The binder covers a mostly helical surface of a four helix bundle protein from Gemmatimonas sp., where hydrophobic side chains lie among several arginines, next to a loop at the start of the chain.

Target sequence: MLLPLWGMQDFRRLLVWRQAHDLAVATIRITARVPRGNAELVSQVRRATASIGANIAEGAQRTTSAQFAHFLGIALASLAEAHNHLLLLRDAQLMNSAHAQDLLAKIDRLRPMLLNLQARVRAAATVTAASPRPHTHPSPSTHDPQP

Starting minibinder, 94 residues: MDIEKFMANFAIQFGGNEESLKAFKEVGEKIENAKSEEEVKALFEEAAEKLIYFFKKEYEDANFSDDFLKEIEEIIKEFFEEAADQYIEEKKKQ

Predicted structure:
Amino acid sequence: MLLPLWGMQDFRRLLVWRQAHDLAVATIRITARVPRGNAELVSQVRRATASIGANIAEGAQRTTSAQFAHFLGIALASLAEAHNHLLLLRDAQLMNSAHAQDLLAKIDRLRPMLLNLQARVRAAATVTAASPRPHTHPSPSTHDPQP
Amino acid sequence: MDIEKFMANFAIQFGGNEESLKAFKEVGEKIENAKSEEEVKALFEEAAEKLIYFFKKEYEDANFSDDFLKEIEEIIKEFFEEAADQYIEEKKKQ
């Protein structure tokens, strides 16, 4: 059972936000060194990494677990987009190999943290929607409250 | 600062299982009943150690490097040190 106090959260106290923010800052600094002629890819990866933290922060300000989980899903999609762009920059040799490895490691650390948080927030939304009602059976749903 | 809400935010990050919910609730109650600034600081340090424990347990299969784990520990300790200072300062204003 997740916490019943879902509502506006201080996103700065979420470890996933701190890690997303660090990734975005590192991406901005490292991509400043990408050779000229690659501005669109640089812009895309910067936008994708910044969007991760932005969506975490927006979701944390929403009032329901379902809304929070929705924005965490958008953050996960942005993380996958950032991952793709970083692989392109690395494999096209537009980024120093050690710097690319550093950013990719940040992606790999952030992914399980985001997935776990989203799963927990979704479980809270499911439990809230499945709250027992006297003498009714939730026929189309077969979920139990999480332990 | 609302200690119950502060502690609840950290339990969310670790799945809110019975063990983590109980641990953070117990520490929060001790903080509310603390009788000195030294006791408050020690209890916030205890809360930080519990969060570090639950983080490491949650992600033991993720193969995080020792350097990353040390970074996370430092962030967690900073959170709780700042929270302790804020809590103590707020109590002095009452």
């Amino acid at each position: 059972m997740l916490l019943p106090l879902w509502g506006m959260q201080d996103f700065r106290r979420l470890l996933v936000w701190r890690q997303a923010h660090d990734l975005a800052v590192a991406t901005i600094r490292i991509t400043a060194r990408v050779p000229r002629g690659n501005a669109e890819l640089v812009s895309q990866v910067r936008r994708a990494t910044a969007s991760i933290g932005a969506n975490i922060a927006e979701g944390a300000q929403r009032t329901t677990s379902a809304q929070f989980a929705h924005f965490l899903g958008i953050a996960l999609a942005s993380l996958a987009e950032a991952h793709n762009h970083l692989l392109l920059l690395r494999d096209a040799q537009l980024m120093n190999s050690a710097h690319a490895q550093d950013l990719l490691a940040k992606i790999d650390r952030l992914r399980p943290m985001l997935l776990n948080l989203q799963a927990r927030v979704r479980a809270a939304a499911t439990v809230t929607a499945a709250s027992p009602r006297p003498h009714t059976h939730p026929s189309p749903s077969t979920h139990d409250p999480q332990p | 600062m609302d200690i119950e809400k502060f502690m609840a935010n950290f339990a969310i990050q670790f799945g809110g299982n019975e063990e983590s919910l109980k641990a953070f609730k117990e520490v929060g109650e001790k903080i509310e009943n603390a009788k000195s600034e030294e006791e408050v600081k020690a209890l916030f340090e205890e809360a930080a150690e519990k969060l570090i424990y639950f983080f490491k347990k949650e992600y033991e299969d993720a193969n995080f490097s020792d350097d990353f784990l040390k970074e996370i520990e430092e962030i967690i300790k900073e959170f709780f040190e700042e929270a302790a200072d804020q809590y103590i300062e707020e109590k002095k204003k009452q």

The target's L15 and M113 offer nonpolar surface, while its R13, R18, R109 and R120 carry positive charge. All structures and binding outcomes here are computer predictions, not measurements. Each round edits the parent sequence, meaning the best binder so far, and is compared with it.

## Round 1

What's the likely effect of Q13D, G15Q and Q86W together? Likely a loss in binding. In the parent sequence, loop residue Q13 hydrogen-bonds to the target backbone at R13 and L15, while G15 and Q86 only graze the target. The variant cannot be placed reliably, and no single edit can be blamed.

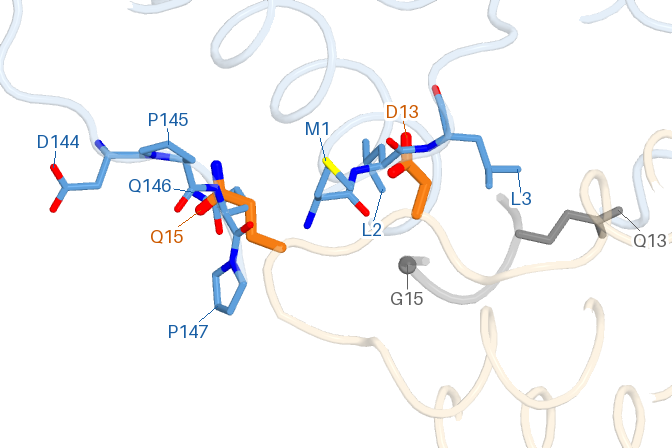
Q13D and G15Q overlaid on the parent pose, with old side chains gray, new ones orange and target residues, including M1, L2 and L3, blue. Each close-up shows one of several predicted models, with close polar atoms joined by dashes; the description keeps to bonds found in a majority of the models.

## Round 2

Might the F68I variant be expected to bind more poorly? Yes, much poorer binding is expected. F68, on binder helix 4, rests against target Q19 and R109. The variant has no dependable pose; isoleucine probably cannot cover the surface that the flat ring does.

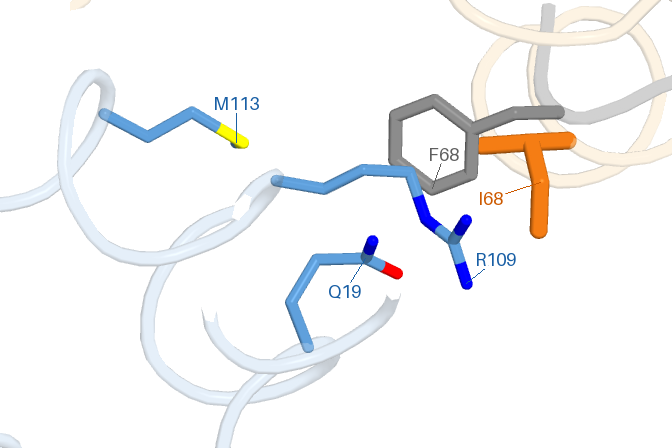
F68I beside target Q19, R109 and M113.

## Round 3

What happens to affinity when I12G is introduced? Predicted affinity falls sharply. I12, on binder helix 1, lies against target W6. Glycine removes that side chain and may loosen the helix, either of which could explain why no clear binding mode emerges.

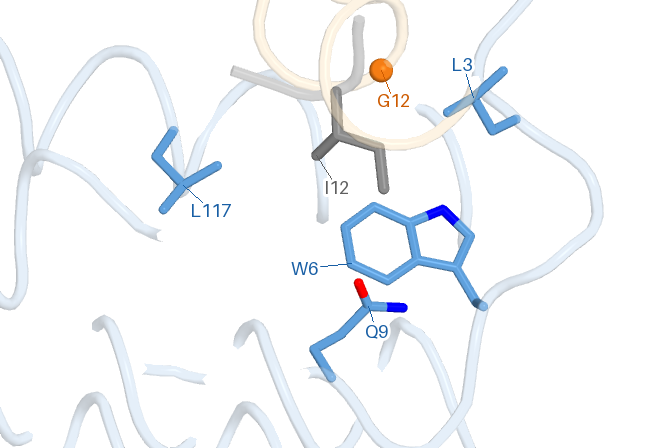
I12G overlaid on the parent pose, near target L3, W6, Q9 and L117.

## Round 4

What's the likely effect of E58W? Likely a large loss in binding. E58, on binder helix 3, forms a salt bridge with target R120 and a hydrogen bond with target N116. Tryptophan's placement is uncertain, but its bulky, neutral ring cannot supply that charge pair.

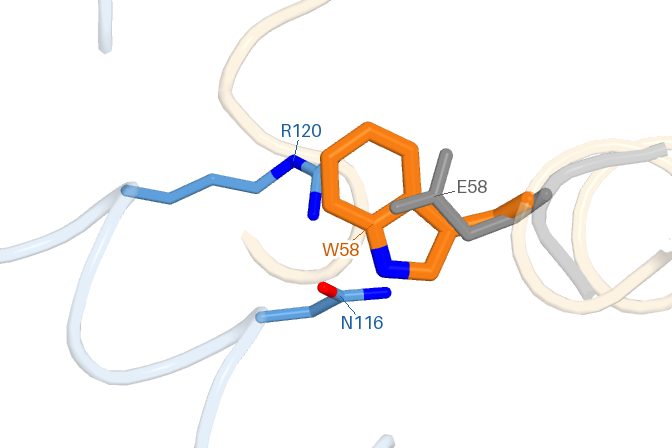
E58W overlaid on the parent pose, near target N116 and R120.

## Round 5

Might F68Q be expected to weaken binding? Yes, poorer binding is expected, though the drop is smaller than with F68I. No reliable pose emerges. Neither a polar nor a branched replacement matches phenylalanine, suggesting that target Q19 and R109 favor a ring.

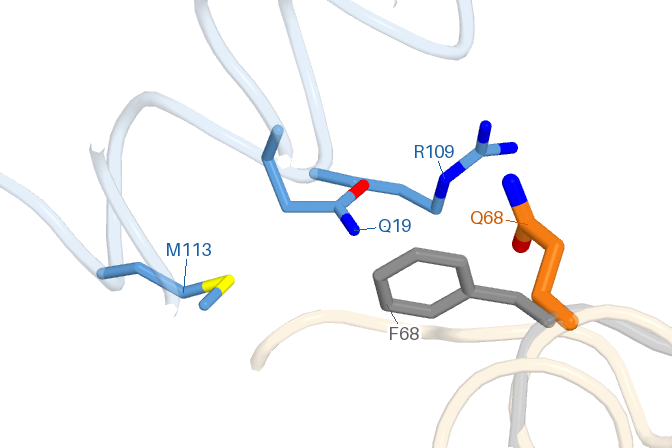
F68Q overlaid on the parent pose, near target Q19, R109 and M113.

## Round 6

What happens to affinity with Q13F? Modelled affinity falls. Binder Q13 leans on target L14 and hydrogen-bonds to the backbone on either side. The variant's contacts are unresolved, but phenylalanine lacks the amide that presumably suits this exposed backbone.

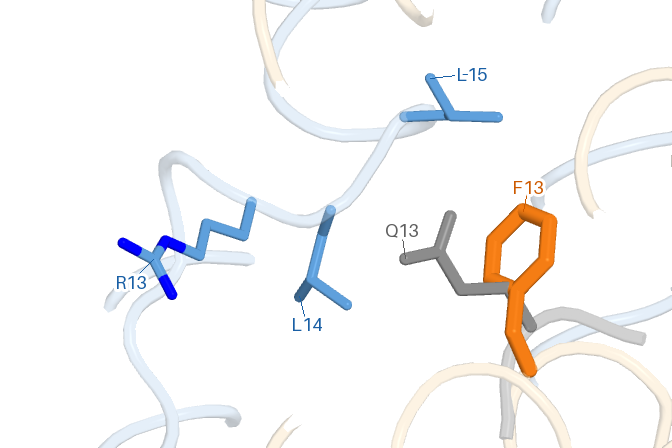
Q13F overlaid on the parent pose, near target R13, L14 and L15.

## Round 7

What's the likely effect of combining I12E, E58D and F79Y? Likely a large loss, with no trustworthy pose. The edits alter binder contacts with target W6, with N116 and R120, and with R13, L15 and R18, respectively. Losing hydrophobic I12 is a plausible cause, given round 3, but is not isolated here.

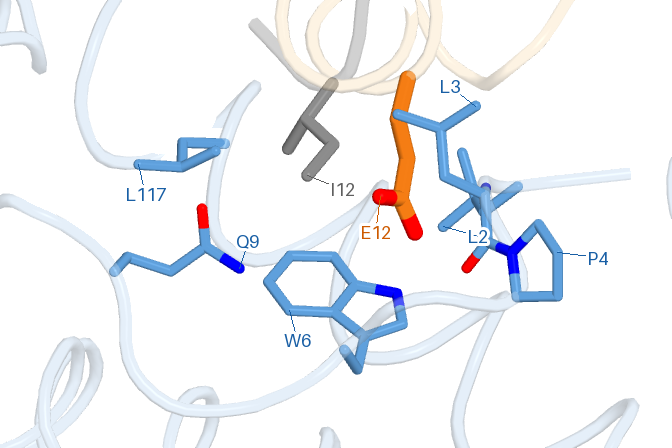
I12E overlaid on the parent pose, near target L3, P4 and W6.

## Round 8

Might the F55Y variant bind more poorly? Yes, far poorer binding is expected. F55, on binder helix 3, sits against target L15 and M113. Tyrosine adds only a hydroxyl, yet no convincing complex results, perhaps because burying a polar group on this nonpolar patch is costly.

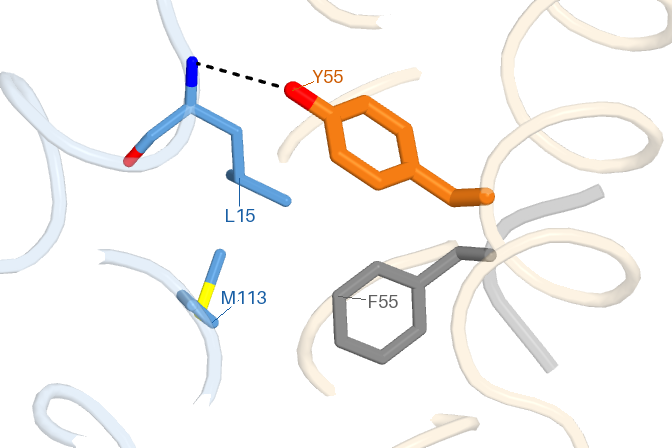
F55Y beside target L15 and M113.

## Round 9

What happens to affinity when Q86E is introduced? Predicted affinity rises. Q86, on binder helix 4, only brushes target R13, whereas glutamate forms a salt bridge with it. Adding a complementary charge at almost the same size probably explains the gain; binder F79 also picks up contact with target R12. Q86E is carried forward.

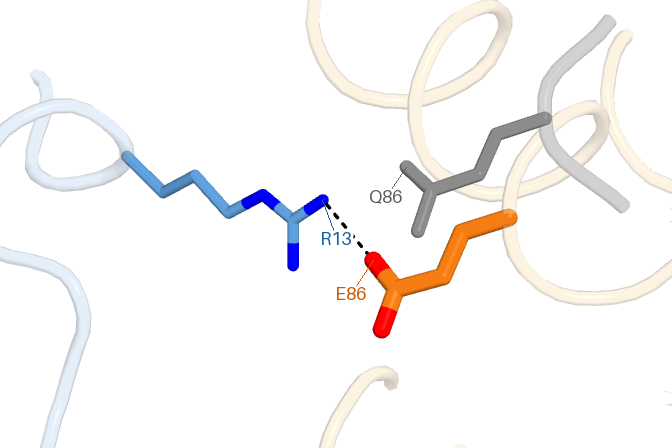
Q86E beside target R13.

## Round 10

What's the likely effect of E58D alone? Likely a gain in binding. The shorter acid keeps the salt bridge to target R120 but gives up the hydrogen bond to target N116. Binder I12 gains contact with target P4, and binder F79 loses target R12. Together with E58W, this suggests that the charge matters more than the hydrogen bond, though the contacts don't clearly explain the improvement. E58D joins the parent sequence.

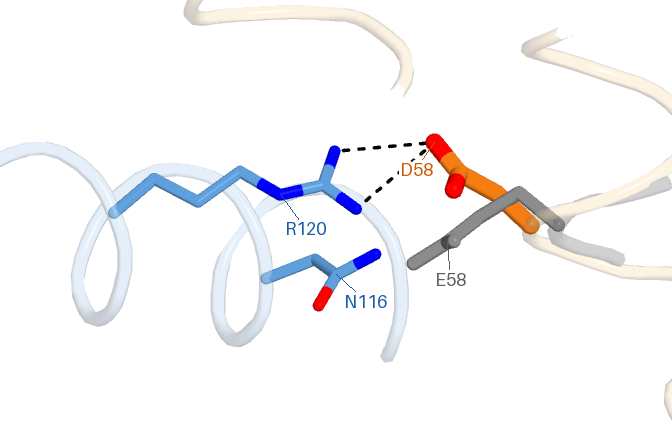
E58D beside target N116 and R120.

## Round 11

Might N17H, D58L and Y59A together weaken binding? Yes, much weaker binding is expected, and the pose is uncertain. Binder loop residue N17 scarcely reaches the target, but D58L removes the charge facing target R120, and Y59A removes a ring lying on target P112, M113 and N116. Either loss could contribute.

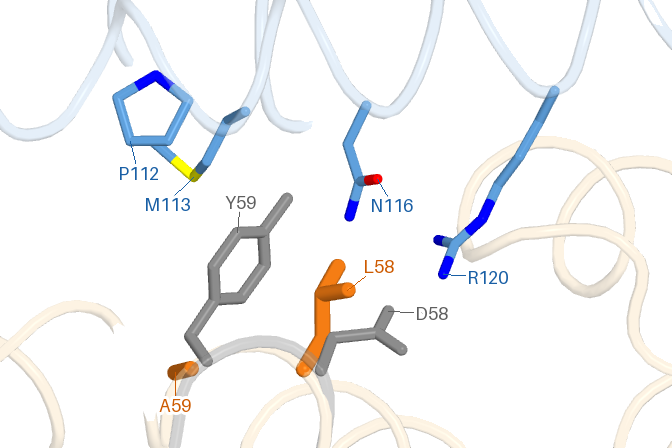
Y59A and D58L overlaid on the parent pose, near target P112, M113, N116 and R120.

## Round 12

What happens to affinity with I12D, Y59L and F64E? Computed affinity falls steeply, leaving no settled pose. In the parent sequence, I12 touches target P4, Y59 covers the patch around target M113, and loop residue F64 lies against target R109. Lost packing may outweigh any attraction between the new acids and the target, but the edits cannot be separated.

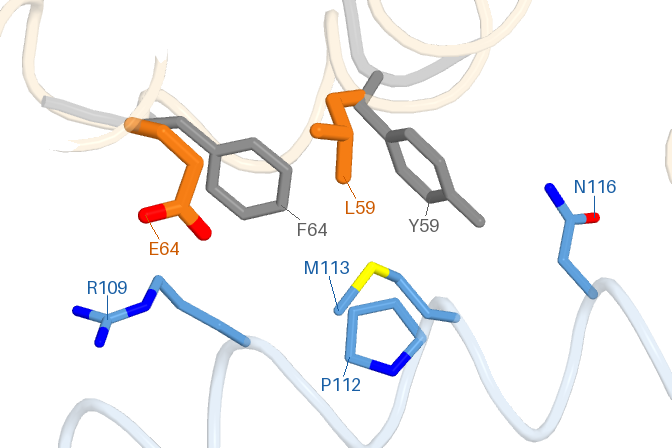
Y59L and F64E overlaid on the parent pose, near target R109, P112, M113 and N116.

## Round 13

What's the likely effect of F14W? Likely a large loss in binding. Tryptophan in this binder loop still meets target L15, but binder A8 and I12 lose contact with target P4, and binder N9 with target Q9. The larger ring may nudge helix 1 away.

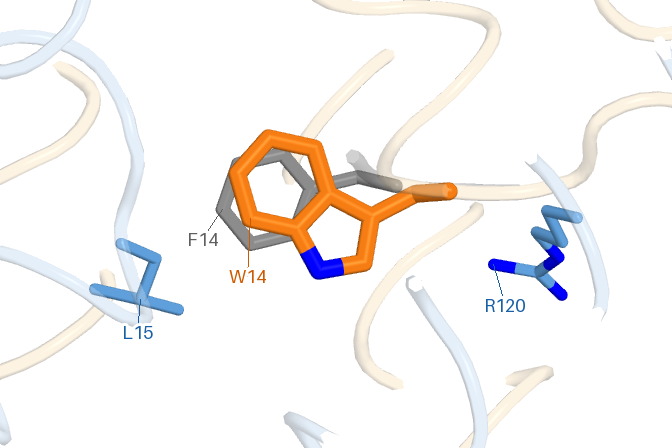
F14W beside target L15 and R120.

## Round 14

Might the Y59I variant be expected to bind more poorly? Yes, it is predicted to bind far more poorly. Y59, on binder helix 3, spreads over target P112, M113 and N116 and hydrogen-bonds to the last. Isoleucine yields no reliable placement, suggesting that hydrophobicity alone cannot replace the ring and its hydroxyl.

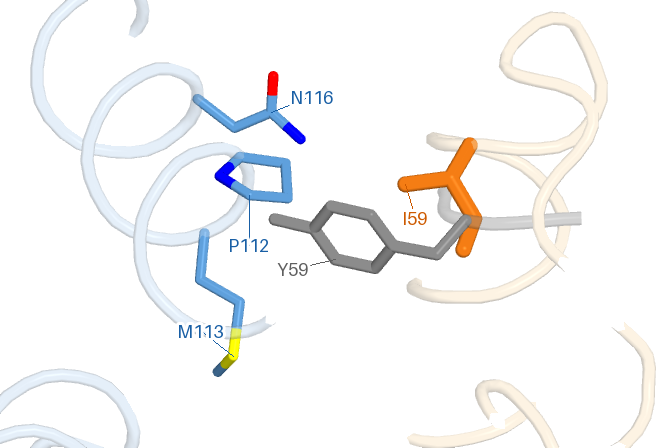
Y59I beside target P112, M113 and N116.

## Round 15

What happens to affinity with I12E, N17D and E81S? Predicted affinity falls sharply, and the new contacts are unresolved. Of the original binder residues, only I12 has a substantial contact, with target P4. Every variant replacing I12 fares badly, making it the leading suspect without clearing the other edits.

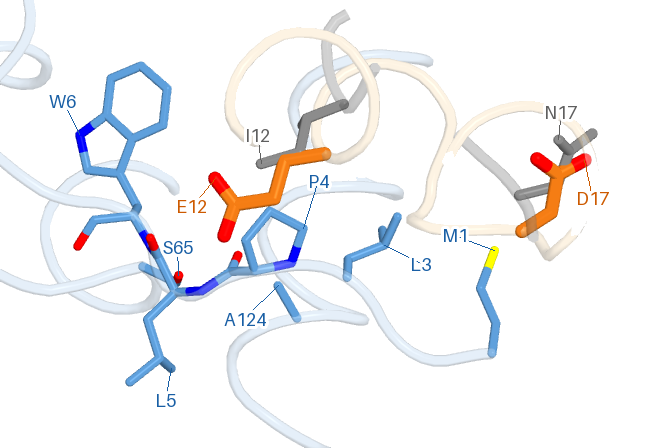
I12E and N17D overlaid on the parent pose, near target M1, L3, P4 and W6.

## Round 16

What's the likely effect of K5R, G28A and F79I? Likely a gain in binding. On binder helix 4, I79 keeps F79's contacts with target R13 and R18 but drops those with L14 and L15. Binder R5 newly skims target P4, W6 and G7, while position 28 stays off the interface. Binder A8 and I12 lose target P4, and binder Q13 loses its hydrogen bond to target L15.

These contacts don't explain the gain. Alanine may steady helix 2 better than glycine, but no edit can take individual credit. All three are carried forward.

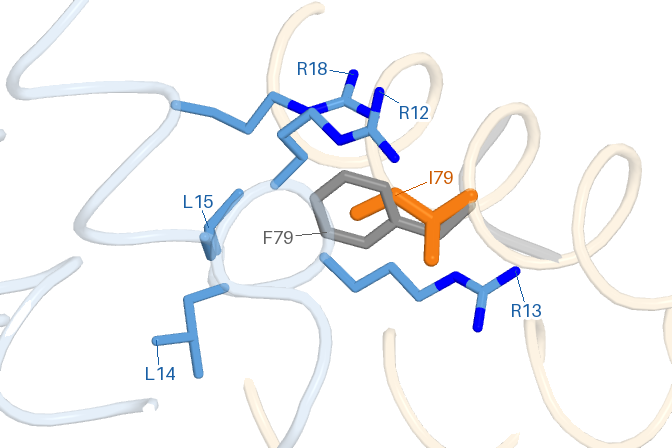
F79I beside target R12, R13, L14, L15 and R18.

## Round 17

Might N9D be expected to weaken binding? Yes, poorer binding is expected. On binder helix 1, a faint contact with target L5 gives way to one with target Q9, and binder Q13 regains its hydrogen bond to the backbone of target L15. These shifts offer no clear reason for the loss.

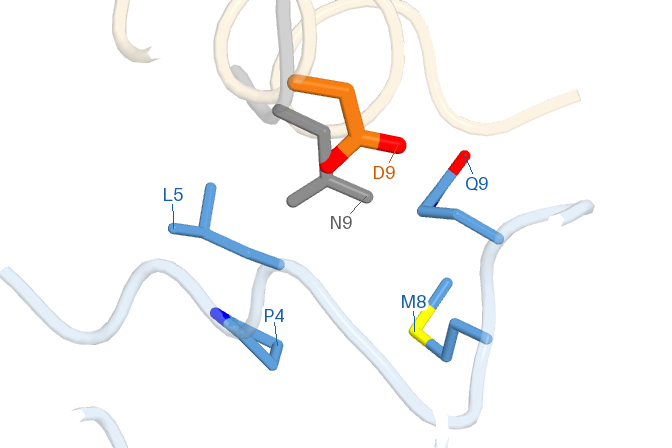
N9D beside target P4, L5, M8 and Q9.

## What this target wants

The best design comes from round 16. It carries K5R, G28A, E58D, F79I and Q86E, has a confidently modelled interface, and is predicted to bind far better than the start.

Final sequence: MDIERFMANFAIQFGGNEESLKAFKEVAEKIENAKSEEEVKALFEEAAEKLIYFFKKDYEDANFSDDFLKEIEEIIKEIFEEAADEYIEEKKKQ

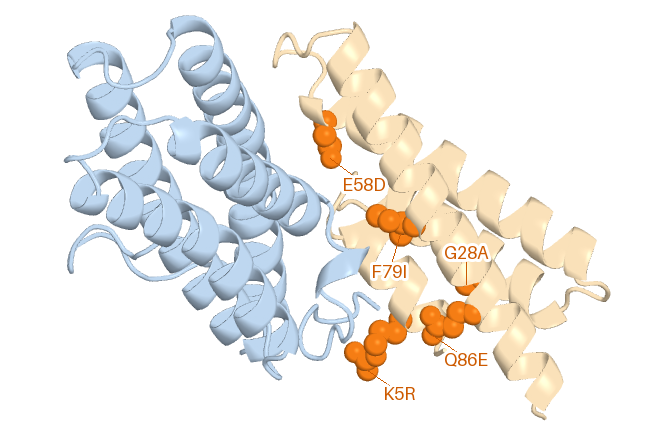
The final complex, with the target pale blue, the binder pale orange and side chains that differ from the start as orange spheres.

The predictions favor aromatic binder residues across the interface: F55 on target L15 and M113, Y59 on target P112, M113 and N116, F68 on target Q19 and R109, and F14 on target L15. They also favor keeping the binder's hydrophobic I12 and polar Q13, although their contacts shift between designs. Binder F64 and I79 lie against target arginines, but neither position is tested alone.

Acids are favored where they pair with an arginine without sacrificing packing, as binder D58 does with target R120 and binder E86 with target R13. The predictions argue against a hydroxyl at binder position 55, a larger ring at 14, an acid at 9, a bulky neutral residue at 58, and giving up the rings at 59 or 68.